The starting design was a nanobody, a single-domain antibody fragment of 113 residues, that reached its target with all three of its CDR loops and two framework residues. The target was a HicA family toxin from a bacterial type II toxin-antitoxin system. Every structure and every outcome described here was computed; nothing was measured in a laboratory.

Target sequence: MSVNPLKNVSLKECRRFLLKVGCQNKRTTGGHEHWTRSDLLRPITIQTHIDPVPERIMKQIIKALEIDRDEFLEIMKSL

Starting design: QVQLQESGGGLVQPGGSLRLSCAASGTFSRLRNVGWYRQAPGKERELVASISSKGRIRYAESVEGRFTISRDNVKNTLYLQMNSLKPEDTAMYYCRDFTWNSWGQGTQVTVSS

Here is the predicted structure of the unmutated complex.
Amino acid sequence: MSVNPLKNVSLKECRRFLLKVGCQNKRTTGGHEHWTRSDLLRPITIQTHIDPVPERIMKQIIKALEIDRDEFLEIMKSL
Amino acid sequence: QVQLQESGGGLVQPGGSLRLSCAASGTFSRLRNVGWYRQAPGKERELVASISSKGRIRYAESVEGRFTISRDNVKNTLYLQMNSLKPEDTAMYYCRDFTWNSWGQGTQVTVSS
């Protein structure tokens, strides 16, 4: 039975994931963290006061990074 | 999860050409979202070109029109064709897989008169 890997990802886990895939927290403004990487057209944004990160936001993040669900699971196991 | 090996660097005259290769191997060696970086002495590593899993290509302004990134998914190999080389292109060139945040060892490109 498959479990949705994008549910209940904590803020801490999300930050560790972003660091692992080579993103950097460029700045935090108005309760939002902006994470950058040189190949990305725009920053990845997460809210600092929402924990766990909503599944919708995790979907947007992996889509922006062009990471599929199997890759995401493997990266998360390595944290 | 992925091992990357660059080759093709060398010494060339200004105006010359080189073709860099990056071979990928190991678990998940799919070359889906990949790019080339370079680092000149005393400078930060900078993106030269990238190609995304969906085929979106980006170039640094300083190389656009002179460099061409391409990918062969059958051979699991990433390429950088570098034409009209200038002394300022002198750097160590690195292949990167963005998914795994994996880097090759680098290949030196030296452009001198």

Residues are numbered sequentially along each chain, not by an antibody scheme.

The nanobody sat on a patch of the toxin rich in acid. The target's E66, D68, E71 and E74 supplied negative charge, D39 added more from a nearby loop, and L41, V21 and I75 offered greasy surface between them. In CDR1, the binder's R30 and R32 formed salt bridges with this acidic stretch, F28 lay against E74, and N33 bonded to the backbone of L65. CDR2 gathered around E66, through S52, S53, K54 and R56, while R58 rested on L41. In CDR3, F98 covered R37 and D39, W100 covered E71, E74 and I75, and T99 and N101 filled in around them. From the framework, Y37 and L47 reached the loop at S38. This was the first running best, and each design below changed one residue of whatever held that place at the time.

## Design 1: W100P

W100, in CDR3, laid its broad aromatic side chain over the target's E71, E74 and I75. The mutation put a compact proline there.

The design underperformed the starting nanobody in silico, so W100 stayed. P100 made no steady contact with the target, and T99 shifted from E71 to V21. The likely reason is lost surface: proline is much smaller than tryptophan and has no aromatic ring to cover the same three residues.

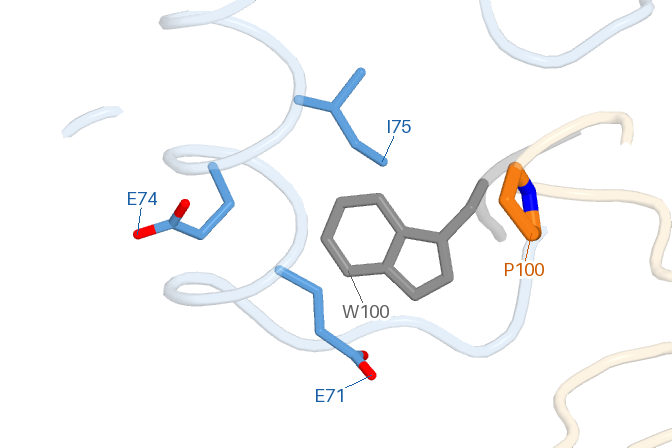
W100P, with the old side chain in gray, the new one in orange and the target's E71, E74 and I75 in blue. Each close-up shows one of several predicted models, with close polar atoms joined by dashes; the text goes by what most predictions agree on, which may be fewer bonds.

## Design 2: R32Y

R32, in CDR1, packed against the target's E71 and formed a salt bridge with it. Tyrosine kept a large side chain at this position but removed the positive charge.

The mutant was expected to be a weaker binder than the running best, and arginine was kept. Y32 still packed on E71, but the salt bridge was gone. Since contact survived and charge did not, the missing charge opposite an acid probably mattered.

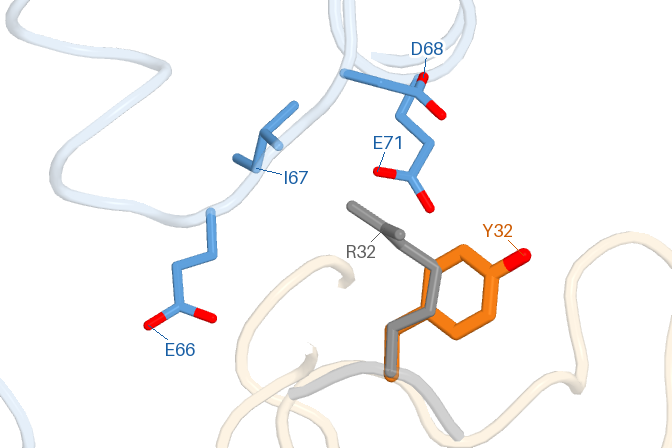
R32Y beside the target's E66, I67, D68 and E71.

## Design 3: F98D

F98, in CDR3, packed on the target's R37 and D39, one basic and one acidic residue. Aspartate replaced its aromatic ring with a short, negatively charged group.

In silico, this design fell far short of the running best, and F98 remained. The model could not place D98 reliably, so its new contacts cannot be read. An attraction to R37 might have been hoped for, but the acid also faced D39, and the broad aromatic surface was gone; that loss is the plainer inference.

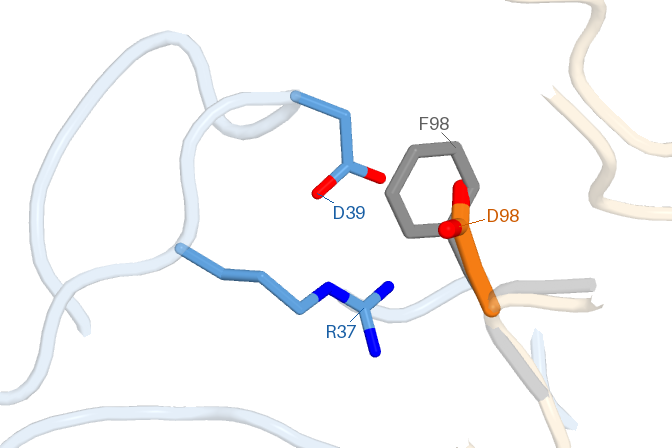
F98D near the target's R37 and D39.

## Design 4: N33G

N33, in CDR1, used its side chain to hydrogen-bond to the backbone of the target's L65. The mutation to glycine removed that side chain altogether.

Predicted binding was weaker than the running best's, so the change was not carried forward. G33 only grazed D39, and several neighbors lost contacts too, including S52 and K54 with E66. Glycine has no side chain with which to make the original bond, which probably explains at least part of the drop.

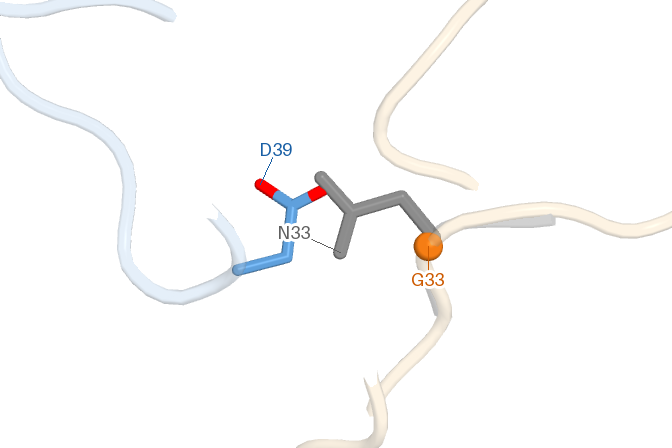
N33G at the target's D39, with the old binder laid onto the new pose.

## Design 5: S53H

S53, in CDR2, met the target's E66 twice, through a hydrogen bond from its own backbone and another from its side chain. Histidine brought a larger, aromatic and still polar side chain.

This design outperformed the running best in silico and took its place, so H53 was carried into the designs that follow. The backbone bond to E66 stayed, while the side-chain bond disappeared. Elsewhere, R30 packed on E71, N33 also bonded to the backbone of E66, and T99 reached I67. Those gains may have helped, but the contacts of H53 itself do not explain the improvement.

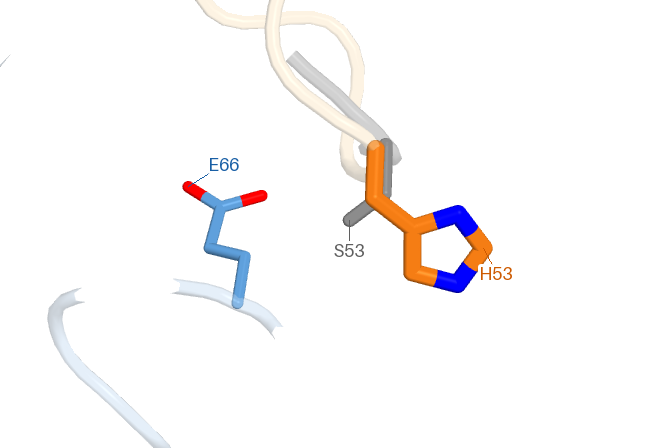
S53H at the target's E66.

## Design 6: S52A

S52, next door in CDR2, hydrogen-bonded to the target's E66. Alanine is close to serine in size but lacks the hydroxyl group.

The S52A design was expected to bind less strongly than the running best, and S52 was retained. A52 made only slight contact with E66. H53 now packed on E66 and R30 paired with D70, yet N101 lost its bond to the backbone of K20. With size nearly unchanged, the missing hydroxyl is the likeliest cause.

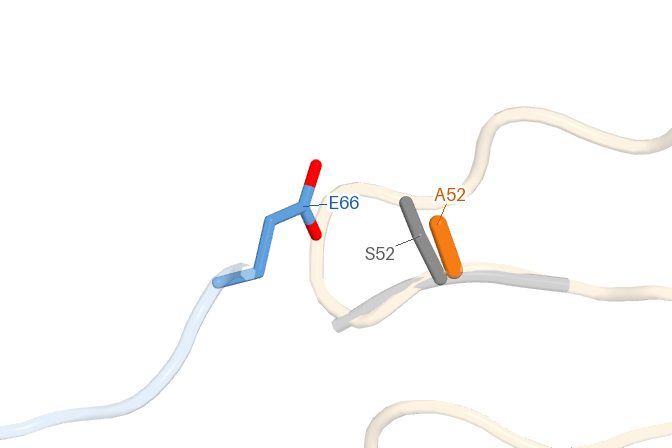
S52A at the target's E66.

## Design 7: R58T

R58, at the far end of CDR2, packed on the target's L41 and, in the running best, also bonded to the backbone of S38 and L40. Threonine is shorter and carries no charge.

The design underperformed in silico, and R58 was kept. T58 touched nothing on the target steadily, and R30 no longer packed on E71. A side chain this short probably could not replace arginine's reach across the loop.

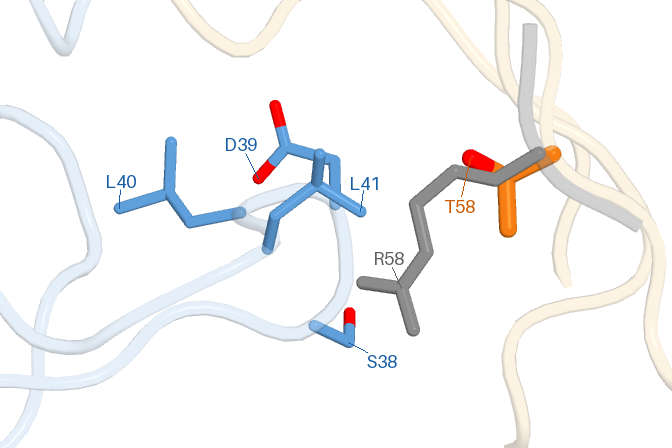
R58T near the target's S38, D39, L40 and L41.

## Design 8: R58Y

The same arginine, with the same contacts to S38, L40 and L41, was next exchanged for tyrosine, which is large, aromatic and able to hydrogen-bond.

Predicted binding dropped well below that of the running best, which again kept R58. Despite its size, Y58 had no steady contact with the target. Bulk alone evidently did not secure this spot, though the contacts do not show why tyrosine fared worse than threonine.

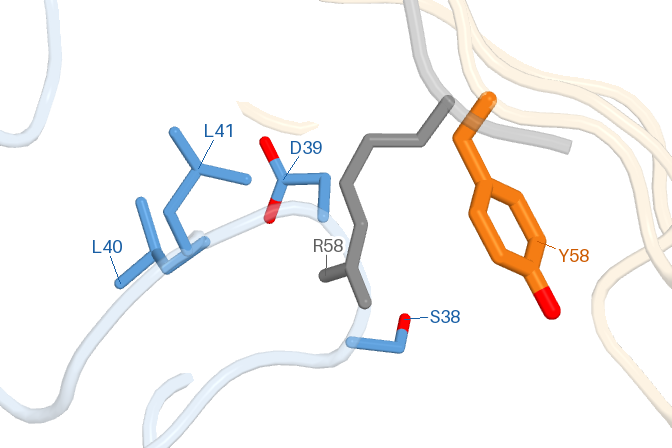
R58Y near the target's S38, D39, L40 and L41.

## Design 9: F98P

F98 still packed on the target's R37 and D39. This time the mutation brought in proline, which is uncharged but small and not aromatic.

The result was a much weaker predicted binder, and phenylalanine stayed. As with aspartate, the model gave no trustworthy position for the new residue. Because a neutral replacement also failed badly in the predictions, the aromatic surface itself was probably important, not merely the absence of negative charge.

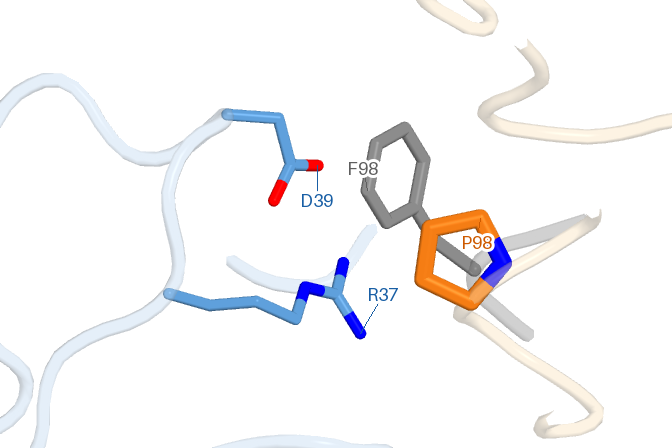
F98P near the target's R37 and D39.

## Design 10: S50Y

S50, at the start of CDR2, made only light contact with the target's D39. Tyrosine put a far larger side chain into this position.

By a wide margin, the design was expected to be a weaker binder than the running best, so S50 was left in place. This happened even though Y50 packed on D39 and hydrogen-bonded to E66. Meanwhile S52 lost its bond to E66, and R30 lost both its packing and its salt bridge with E71. The added bulk may have disturbed these neighbors, at a cost greater than its own contacts repaid.

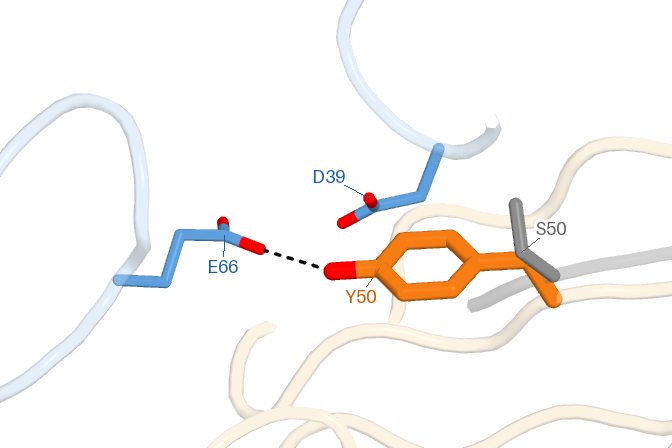
S50Y beside the target's D39 and E66.

## Design 11: R56A

R56, in CDR2, combined a salt bridge to the target's E66 with packing on L41. Alanine cut the side chain to a single small, uncharged group.

In silico, the mutant lagged far behind the running best, which kept its arginine. A56 had no steady target contact, and R30 stopped packing on E71. Losing both the charge facing E66 and the length needed to cover L41 is a reasonable explanation.

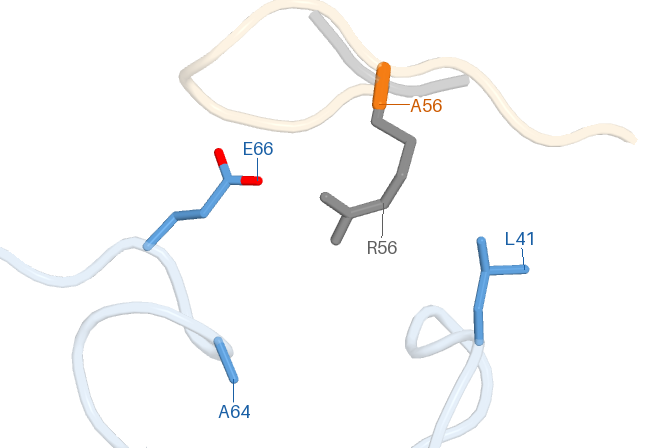
R56A near the target's L41, A64 and E66.

## Design 12: F28H

F28, in CDR1, packed on the target's E74. Histidine kept an aromatic ring but made it polar.

The predictions favored this mutation: the design outperformed the running best and replaced it, so H28 joined H53 in what follows. H28 hydrogen-bonded to E74. In exchange, R30 lost its packing and salt bridge with E71, and T99 moved off the same residue. A polar ring probably suited an acidic partner better than a greasy one, enough to outweigh those losses.

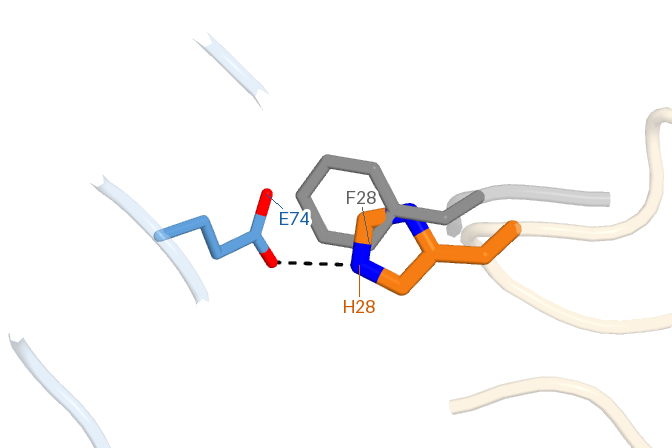
F28H at the target's E74.

## Design 13: R56I

In the new running best, R56 made a salt bridge with the target's E66, packed on L41 and bonded to the backbone of D39. Isoleucine kept some greasy bulk without the charge.

The design was predicted to bind more weakly, and R56 stayed. I56 barely reached E66, although R58 picked up a bond to the backbone of D39. As with alanine, the loss of positive charge opposite E66 likely counted against it.

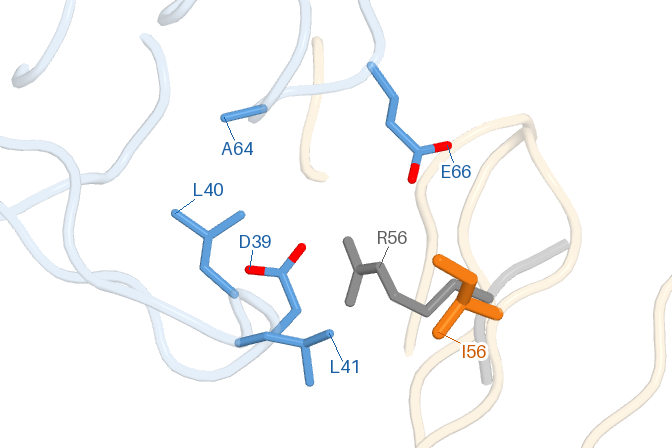
R56I near the target's D39, L40, L41, A64 and E66.

## Design 14: S52G

S52 was still hydrogen-bonded to the target's E66. Glycine removed the whole side chain, hydroxyl included.

This version also underperformed the running best in silico, leaving S52 unchanged. G52 hardly met E66, and K54 lost its backbone bond to and packing on that residue. H53 and T99 gained some packing, but evidently not enough. Alanine and glycine shared one lack, the hydroxyl, which supports the idea that it was useful here.

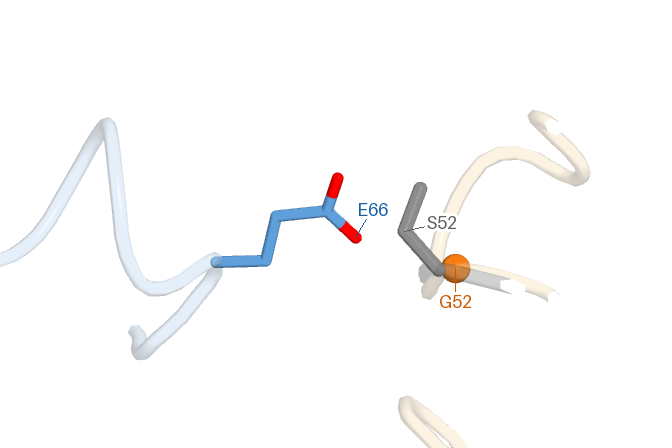
S52G at the target's E66.

## Design 15: R58I

R58 again bonded to the backbone of the target's S38 and L40 and packed on L41. Isoleucine offered a greasy side chain with no charge.

The design came out about level with the running best, so it was not adopted. I58 packed on D39 and L41. Its greasy contact with L41 may have made up for the lost hydrogen bonds, something neither threonine nor tyrosine managed.

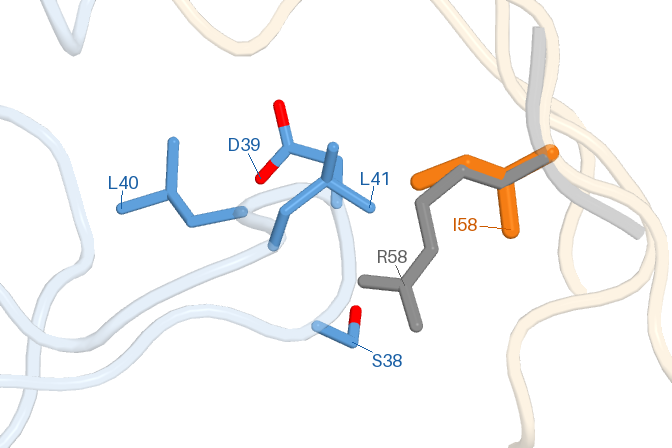
R58I near the target's S38, D39, L40 and L41.

## Design 16: R32Y again

R32 now formed salt bridges with both D68 and E71 of the target. The earlier tyrosine mutation was repeated, this time with H28 and H53 present.

It was expected to be a far weaker binder than the running best, and R32 was retained. Y32 packed on I67 and E71 and hydrogen-bonded to D68, so contact was plentiful. What it lacked was positive charge facing two acids, the probable reason in both backgrounds.

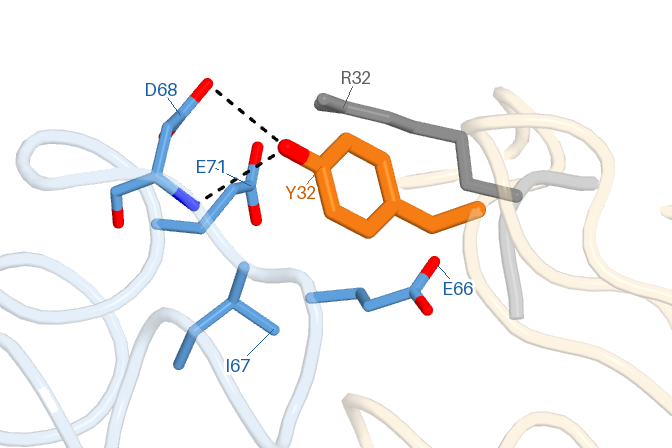
R32Y beside the target's E66, I67, D68 and E71.

## The final design

The overall best was the starting nanobody carrying S53H and F28H. It was predicted to be a far stronger binder than the start, with a confidently modelled interface.

Final design: QVQLQESGGGLVQPGGSLRLSCAASGTHSRLRNVGWYRQAPGKERELVASISHKGRIRYAESVEGRFTISRDNVKNTLYLQMNSLKPEDTAMYYCRDFTWNSWGQGTQVTVSS

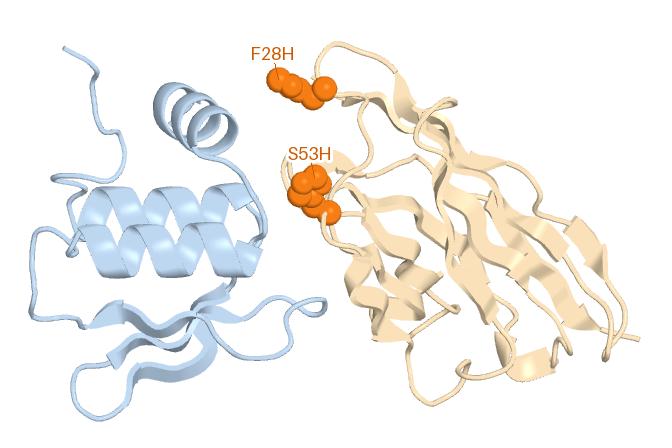
The whole final complex, with the target in pale blue, the binder in pale orange and the side chains that differ from the start as orange spheres.

## What this target wants from a binder

The predictions favored positive charge against the acidic stretch. Arginine at 32, facing D68 and E71, and arginine at 56, facing E66, beat every replacement tried. Tyrosine at 32 shows that new contacts need not make up for lost charge.

They also favored aromatic surface in CDR3: phenylalanine at 98 over R37 and D39, and tryptophan at 100 over E71, E74 and I75. Proline was poor at both positions, as was aspartate at 98.

Small polar side chains suited the tighter contacts, with serine at 52 for E66 and asparagine at 33 for the nearby backbone. Position 50 favored serine over bulky tyrosine. Histidine was preferred at 28, where it met E74, and at 53, where the reason remains unclear.

Position 58 was more forgiving: arginine and isoleucine, both resting on L41, ranked about equally, while threonine and tyrosine lost their hold. For this target, then, the predictions advise against removing charge that faces an acid, trimming the CDR3 aromatics, or adding bulk where a small residue already fits.